# Nanobody design against a bacterial D-aminoacyl-tRNA deacylase

The site on this bacterial D-aminoacyl-tRNA deacylase poses a mixed chemical problem. Acidic side chains, exposed backbone groups and small hydrophobic patches lie close together, spread over loops, strands and a helix. A binder has to cover the nonpolar surface while compensating the polar groups for any water it displaces.

The target sequence: MRVIVQRVLSASVASGDESAVHIGPGLLVLSGIAPADDQAALGWMCRKVVNLRIFDDEAGRMNRSVKDIGGEILLVSQFTLYSDVSSGNRPGFSGAAGYDIAKPLFEKFHQMVQQEMERPVATGWYGEHMQVALVNDGPVTLIIDSPTRS

The starting design, a 125-residue nanobody (VHH): QVQLVESGGGLVQTGGSLRLSCAASGRTSNILAMGWFRQAPGKEREFVSSIYWSLGTTFYANSVKGRFTISRDNAKNTVYLQMNSLKAEDTAVYYCAATLYARFGPLDEEDVSYWGQGTQVTVSS

Folding the sequences together gives this model.
């Protein structure tokens, strides 16, 4: 499982509607599912995202998690995180799971993050064309891959 | 878009009960919380109760705690407000509300993304 985590002052997502889904200070999390991802990978990533210490404490050091600051999370599916451009300028995405595998795992990941946060976690519309707006606070952007087992 | 349709309003005597329903239709999968506001004649609209859709956490205005119960039925995309021990001061138009904002706590009117048309509740002695 691969995520891009961005620290934000605000973020929103829309899909053909005038009514967007909104968060205030917190995290925008773009998420890609690989075919071999299982509950262990989802669990590890969930705990990592919720406990990631990238918010400043009173001394200006990144020692607080999104949960510590009472922050919000917008979770958006992004299979294109598994891009391969090694063989030309047209990206391949064969490292990403197909819709029938990825959608249930993404929905499970959303439920797990929501349970760990103990508050609502916003999402977009799986598989739709979306407009994502954000104000990155920093900037702070991290790429996180779940560990490979074996 | 989302449409909210209230039902269950009416006339009831003091001490009586009513059950309000609000059915949500359309693109409801991103709704984070639903709830109820009310507006009495000549007063500002006020928060009554809200419930988080997936977590089930509930919030109540102090004026209704112990008398009103909010609940949901996920299969029907419906929230309910059970109103017991009704008082004359509960007379108002009751509005269903839904939010696409992730803010934790009682549903803030500023964060309401969709409103119902309202249903009249009248409590007479």
């Amino acid at each position: 499982m691969r995520v891009i985590v961005q620290r934000v002052l605000s973020a929103s997502v829309a899909s053909g509607d005038e009514s967007a889904v909104h968060i205030g200070p917190g995290l925008l999390v773009l998420s890609g599912i690989a075919p071999a991802d299982d509950q262990a990978a989802l669990g590890w990533m969930c705990r990592k995202v919720v406990n990631l210490r990238i918010f400043d404490d009173e001394a200006g050091r990144m020692n607080r998690s999104v949960k510590d600051i009472g922050g919000e999370i917008l979770l958006v599916s992004q299979f294109t995180l598994y891009s391969d451009v090694s063989s030309g300028n047209r990206p391949g995405f064969s490292g990403a799971a197909g819709y029938d595998i990825a959608k249930p795992l993404f929905e499970k990941f959303h439920q797990m993050v929501q349970q760990e946060m103990e508050r609502p976690v916003a999402t977009g519309w799986y598989g739709e064309h979306m407009q994502v707006a954000l104000v990155n606070d920093g900037p702070v952007t991290l790429i996180i891959d779940s560990p490979t087992r074996s | 878009q989302v449409q909210l349709v209230e039902s269950g309003g009416g006339l009831v005597q003091t001490g009586g009960s009513l059950r309000l329903s609000c059915a949500a239709s359309g693109r409801t999968s991103n709704i984070l919380a639903m709830g109820w506001f009310r507006q009495a004649p000549g007063k500002e609209r006020e928060f009554v109760s809200s419930i988080y859709w997936s977590l089930g956490t509930t919030f109540y205005a102090n004026s209704v705690k112990g008398r009103f119960t909010i609940s949901r039925d996920n299969a029907k995309n419906t929230v309910y407000l059970q109103m017991n021990s009704l008082k004359a001061e509960d007379t108002a138009v009751y509005y269903c509300a839904a939010t696409l904002y992730a803010r934790f706590g009682p549903l803030d009117e500023e964060d309401v993304s969709y409103w119902g048309q309202g249903t009249q509740v009248t409590v007479s002695s």

All structures and outcomes here come from computation, and none has been measured in the laboratory. Residues are numbered sequentially along each chain, not by an antibody scheme. Each trial edits the parent sequence, meaning the best design so far, and is compared with it.

## CDR2 at the helix and CDR1 at the acidic loops

Trial 1 makes the CDR2 edit Ser54Thr, and predicted affinity is essentially unchanged. Either side chain forms a hydrogen bond with Gln114 in the target's helix. Threonine keeps the hydroxyl and adds a methyl group that appears to make little difference here. The parent sequence keeps Ser54.

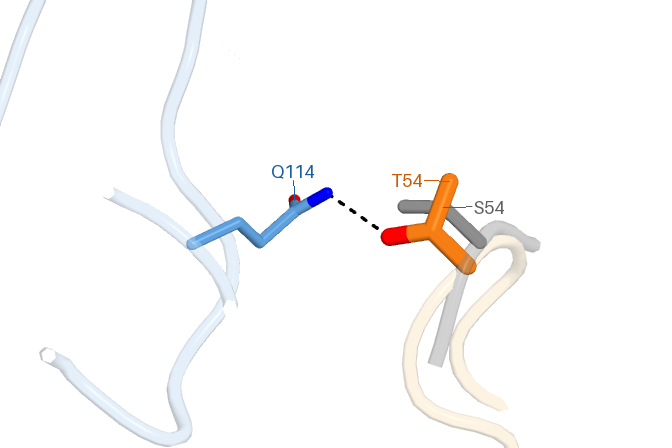
Ser54Thr beside target Gln114, with the old side chain in gray, the new one in orange and target residues in blue. Only one of the repeated predictions is pictured each time, with dashes for its possible hydrogen bonds; only those that persist from model to model count as bonds in the text.

Trial 2 introduces Arg27Leu in CDR1, and computed binding goes down. The arginine forms salt bridges with target Asp17 and Glu128, whereas leucine finds no lasting contact. Elsewhere, binder Leu55 picks up target Glu118, and binder Tyr114 stops packing against target Ser19. The likely cost is the missing positive charge, since a hydrocarbon side chain has nothing to offer carboxylates. Arg27 stays.

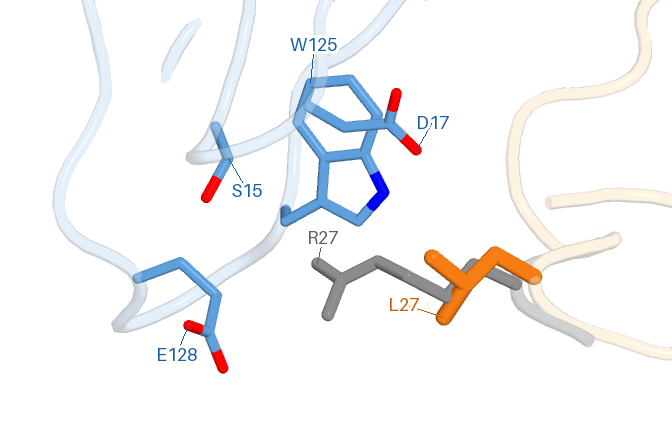
Arg27Leu with target Ser15, Asp17, Trp125 and Glu128.

With Asn30Glu, also in CDR1, trial 3 gives a much lower predicted affinity. In the parent sequence, Asn30 lies against target Val21 and Trp125 and hydrogen-bonds to Trp125 and to the backbone of Thr123 and Gly124. The variant cannot be placed reliably on the target, so its contacts are unknown. Glutamate is longer, cannot donate hydrogen bonds as the amide does, and brings negative charge to an acidic neighbourhood, any of which could matter. The edit is dropped.

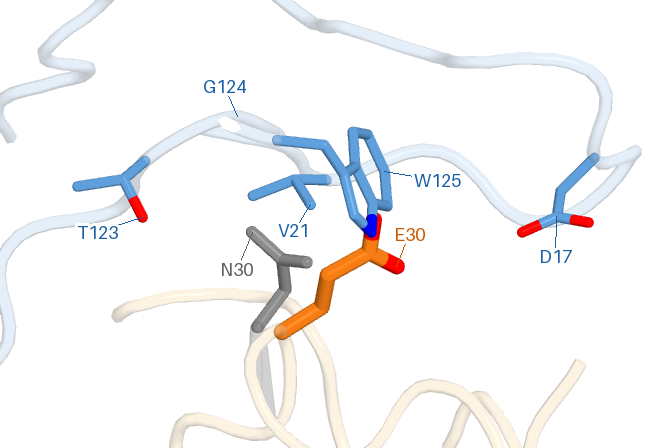
Asn30Glu, laid onto the parent's pose, with target Asp17, Val21, Thr123, Gly124 and Trp125.

Trial 4 pairs Arg27His with Ser29Gln, and predicted affinity is lower. His27 touches and hydrogen-bonds to target Glu18, but the salt bridges to Asp17 and Glu128 are gone. Gln29 rests on target Trp125, which the serine only grazes. Binder Leu55 trades target Pro120 for Glu118, and CDR3 loses packing against target Ala20 and Glu72. The two edits cannot be separated, although a short, mostly neutral histidine is plausibly a poor substitute for arginine. Neither is kept.

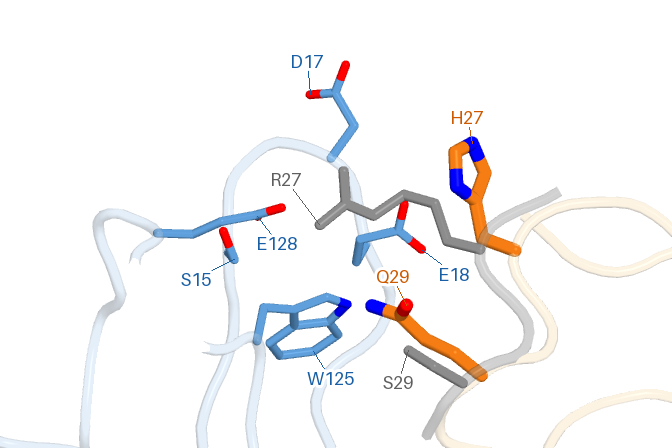
Arg27His and Ser29Gln with target Asp17, Glu18, Trp125 and Glu128.

## CDR3 along the Glu18 to His22 segment

In trial 5, Leu100Arg in CDR3 makes computed binding go up. Leucine packs along target Ser19, Ala20 and Val21 and pairs its backbone with that of His22. Arginine preserves the pairing and the packing on Ala20 and Val21, and it also reaches Trp125, forms a salt bridge with Glu18 and hydrogen-bonds to the Ser19 backbone. Binder Tyr114 bonds to that backbone too, while binder Leu32 slips off target Pro120.

Arginine seems to suit this position because its stem covers nonpolar surface while its tip meets an acid. The Arg100 variant becomes the parent sequence.

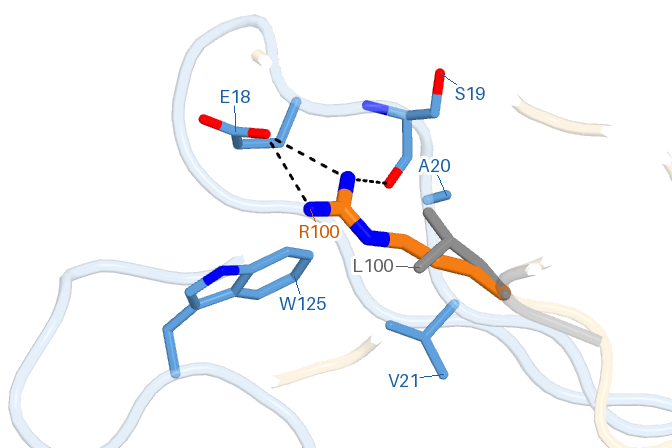
Leu100Arg with target Glu18, Ser19, Ala20, Val21 and Trp125.

Trial 6 changes the same position with Arg100Ser, and computed binding goes down sharply. Serine retains the backbone pairing with target His22, touches Val21 and hydrogen-bonds to the Ala20 backbone. It loses the Glu18 salt bridge and the packing on Ala20 and Trp125. New hydrogen bonds from binder Val2, Ser29 and Asn30 do not make up the difference. Taken with the leucine result, this suggests that reach and charge both count here. Arg100 is retained.

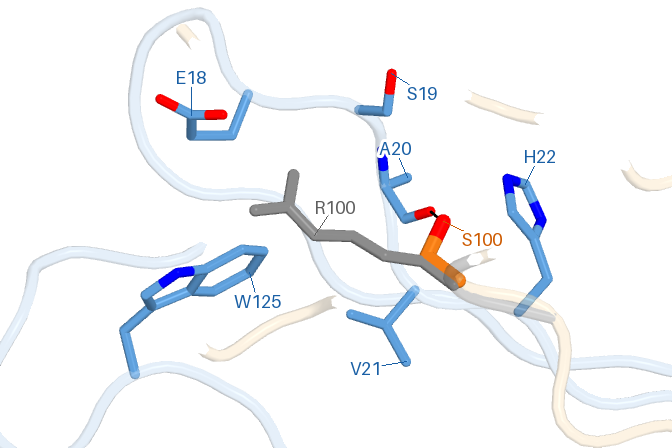
Arg100Ser with target Glu18, Ser19, Ala20, Val21, His22 and Trp125.

## The surface around Pro120 and Trp125

Trial 7 places Asn30Tyr in CDR1, and predicted affinity is far lower. As with glutamate, no dependable pose emerges. Tyrosine is uncharged, so charge repulsion cannot account for both results. A reading that fits both is that the small amide matches the space and the hydrogen-bonding groups at target Thr123, Gly124 and Trp125, while larger side chains do not. Asn30 remains.

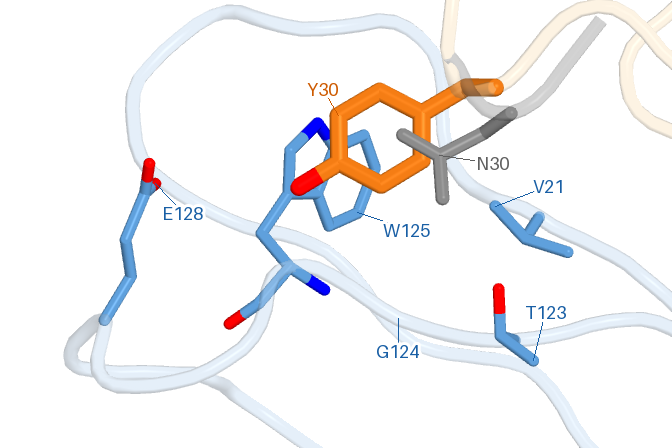
Asn30Tyr, laid onto the parent's pose, with target Val21, Thr123, Gly124, Trp125 and Glu128.

Trial 8 combines Leu32Met in CDR1 with Tyr101Phe in CDR3, and computed binding goes down. Methionine keeps leucine's contact with target Ala122 and extends to Pro120. Phenylalanine sits against target His22 just as tyrosine does, and binder Arg100 gains packing on target Ser19. The contacts do not explain the decline, and it cannot be assigned to either edit. Both are discarded.

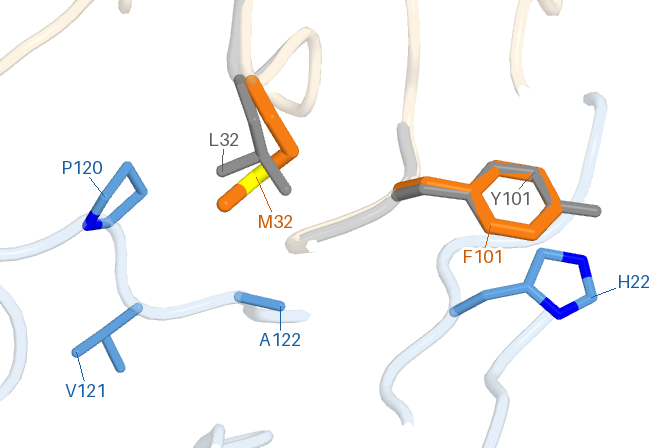
Leu32Met and Tyr101Phe with target His22, Pro120, Val121 and Ala122.

For trial 9, the edits are Leu55Trp in CDR2 and Arg103Asn in CDR3, and predicted affinity is much lower. The parent's Leu55 nestles against target Gln114, Arg119 and Pro120, while its Arg103 only brushes target Glu72. The variant has no trustworthy pose. A bulky indole may not fit where leucine does, but the loss of a positive charge near Glu72 or a change in CDR3 shape could also be responsible. The parent sequence stands.

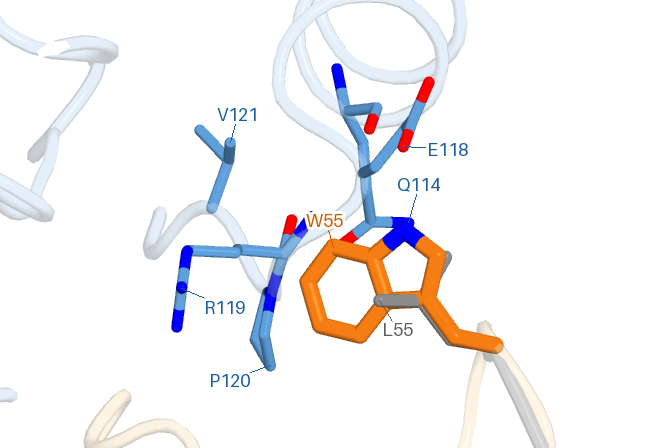
Leu55Trp, laid onto the parent's pose, with target Gln114, Glu118, Arg119, Pro120 and Val121.

## The rim at Glu18 and Ser19

Trial 10 makes Ser113Asn near the end of CDR3, and computed binding holds about level. Asparagine packs against target Ser19, which serine scarcely reaches, while neighbouring binder Tyr114 loses its hydrogen bond to the Ser19 backbone. These small changes may offset each other, or this rim may simply contribute little. Ser113 is left in place.

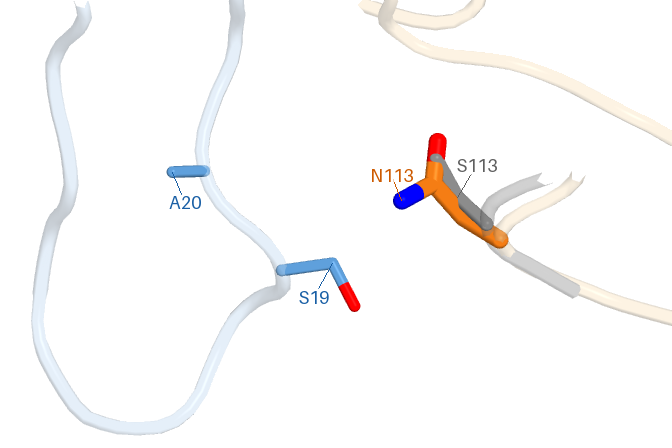
Ser113Asn with target Ser19 and Ala20.

Trial 11 tests Arg27Ser, for which predicted affinity is lower. In the current parent sequence, Arg27 lies against target Glu18 and forms a salt bridge with Glu128. Serine offers only a hydrogen bond to Glu18. Leucine, histidine and serine all give up the Glu128 salt bridge, and every variant carrying one of them fares worse, which points to a need for a long cationic side chain. Arg27 stays.

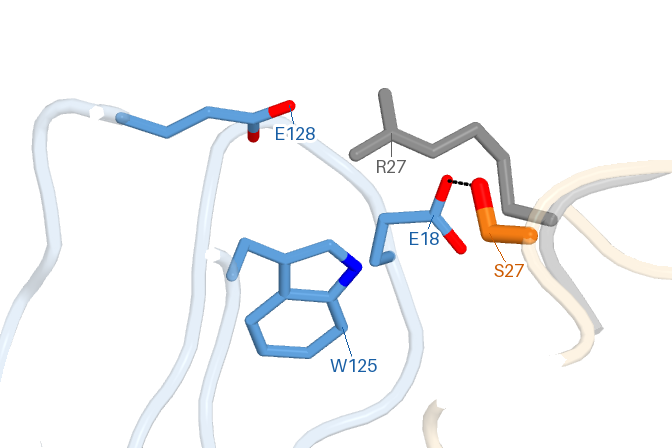
Arg27Ser with target Glu18, Trp125 and Glu128.

## From the helix through Arg119 to Ala122

Trial 12 joins Leu32Phe in CDR1 to Phe104Lys in CDR3, and computed binding goes down steeply. Phe32 spreads from target Ala122 onto Val21 and Pro120. Lys104 still touches target Arg119 but loses the phenylalanine's contact with Pro120. Binder Ala102 leaves target Glu72 and gains a backbone hydrogen bond to Arg119, while binder Ser29 and Arg100 add contacts with target Trp125 and Ser19, respectively.

A lysine beside Arg119 brings like charges together, and the ring at position 32 may crowd the interface. Either could outweigh the added contacts, and neither edit is carried forward.

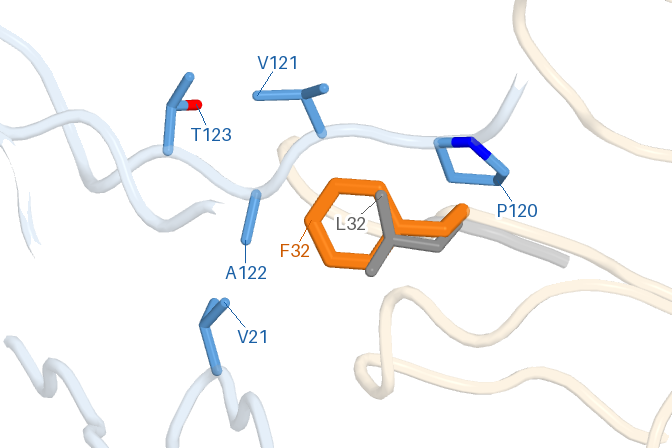
Leu32Phe with target Val21, Pro120, Val121, Ala122 and Thr123.

Trial 13 combines Ser54Thr in CDR2 with Tyr101Ser in CDR3, and predicted affinity is higher. Thr54 keeps the hydrogen bond to target Gln114 and now also packs against Gln111 and Gln114. Ser101 gives up the tyrosine's contact with target His22 and makes no stable replacement. CDR1 shifts as well: Arg27 meets target Trp125, and Asn30 settles against Thr123 and Gly124 while leaving Val21. Binder Leu32 loses target Ala122, and binder Gln1 loses its bond to the target's Asp17 backbone.

Ser54Thr alone is neutral in trial 1, which hints that removing the tyrosine lets the loops seat better. That trial uses a different parent, however, so the credit remains uncertain. Both edits enter the parent sequence.

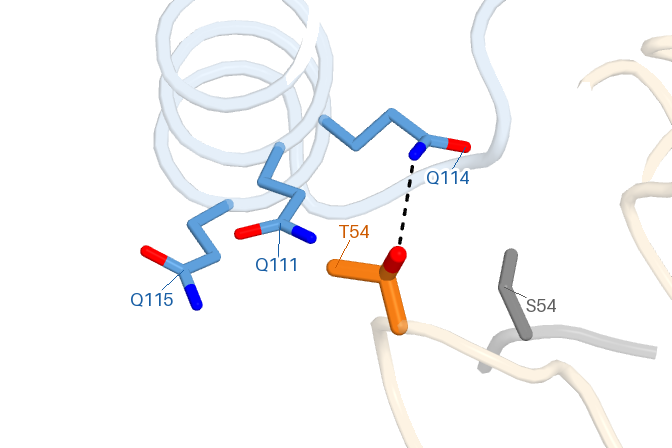
Ser54Thr with target Gln111, Gln114 and Gln115.

With Leu32Val in CDR1 and Tyr114Ala in CDR3, trial 14 sees computed binding go up. The parent's Leu32 now touches target Pro120 and Val121, and valine keeps only Pro120. Binder Tyr114 packs against and hydrogen-bonds to target Glu18, whereas alanine makes no persistent contact. Binder Asn30 gains a hydrogen bond to the target's Thr123 backbone, and binder Ala102 regains packing on target Glu72. Meanwhile, binder Thr54 loses packing on target Gln114, Arg100 its bond to the Ser19 backbone, and Phe104 its contact with Pro120.

The contacts give no clear reason for the gain. Smaller side chains may let neighbouring residues settle more comfortably, but neither edit is tested alone. Both are carried forward.

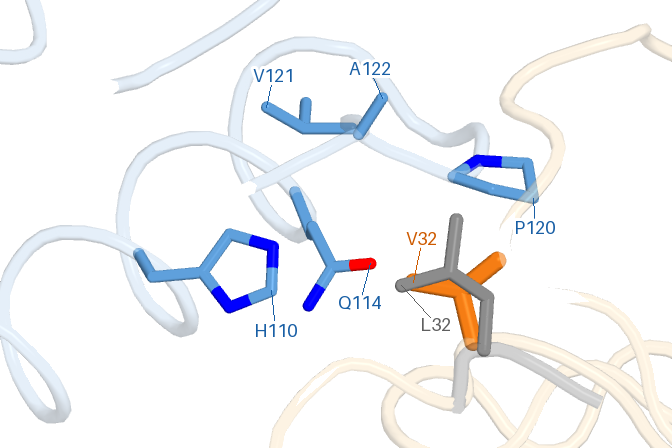
Leu32Val with target His110, Gln114, Pro120, Val121 and Ala122.

Trial 15 makes Tyr52Ile in CDR2, and predicted affinity is far lower. Both residues pack against target Pro120, so the contacts alone do not account for the drop. Aromatic faces stack well on proline rings, and a branched aliphatic side chain may reproduce that fit poorly or support CDR2 less well. Tyr52 is kept.

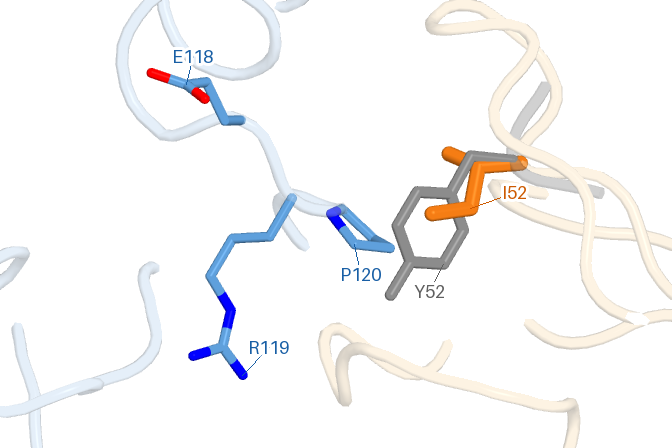
Tyr52Ile with target Glu118, Arg119 and Pro120.

## What the target wants from a binder

The best design overall comes from trial 14 and carries Leu32Val, Ser54Thr, Leu100Arg, Tyr101Ser and Tyr114Ala. Its predicted affinity is far higher than that of the starting design, and its interface is modelled with confidence.

Its sequence: QVQLVESGGGLVQTGGSLRLSCAASGRTSNIVAMGWFRQAPGKEREFVSSIYWTLGTTFYANSVKGRFTISRDNAKNTVYLQMNSLKAEDTAVYYCAATRSARFGPLDEEDVSAWGQGTQVTVSS

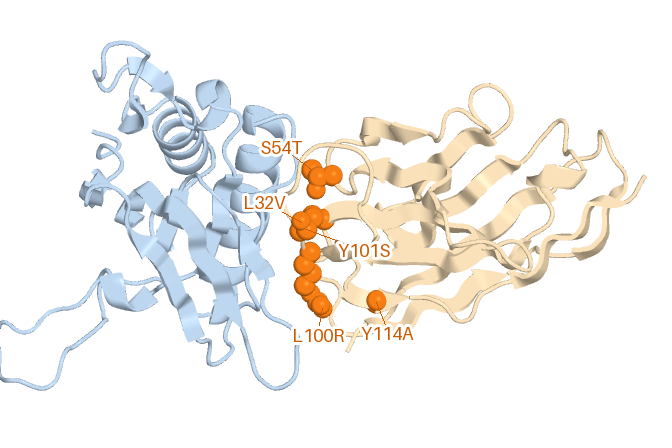
The whole final complex, with the target in pale blue, the binder in pale orange and the side chains that differ from the start as orange spheres.

The predictions favor long, positively charged side chains facing the target's acidic loops. Binder Arg27 pairs with target Glu18 and Glu128, binder Arg100 pairs with Glu18 while covering Val21, and both lie against Trp125. Position 30 is best served by the small amide of asparagine, which bonds to the backbone of target Thr123 and Gly124.

Around target Pro120, they favor an aromatic residue at binder position 52 and, more tentatively, a compact aliphatic one at 32. Binder Leu55 and Phe104 cover target Arg119, the backbone of binder Ala102 and Arg103 bonds to target Arg119 and Glu72, and a small hydroxyl side chain at 54 meets target Gln114. Binder positions 101 and 114 appear not to need their aromatic rings.

The predictions argue against removing either arginine at 27 or 100, enlarging Asn30, or replacing Tyr52 with isoleucine. Extra bulk at 32 or 55 and a positive charge at 104 also look unfavorable, though that evidence comes only from paired edits.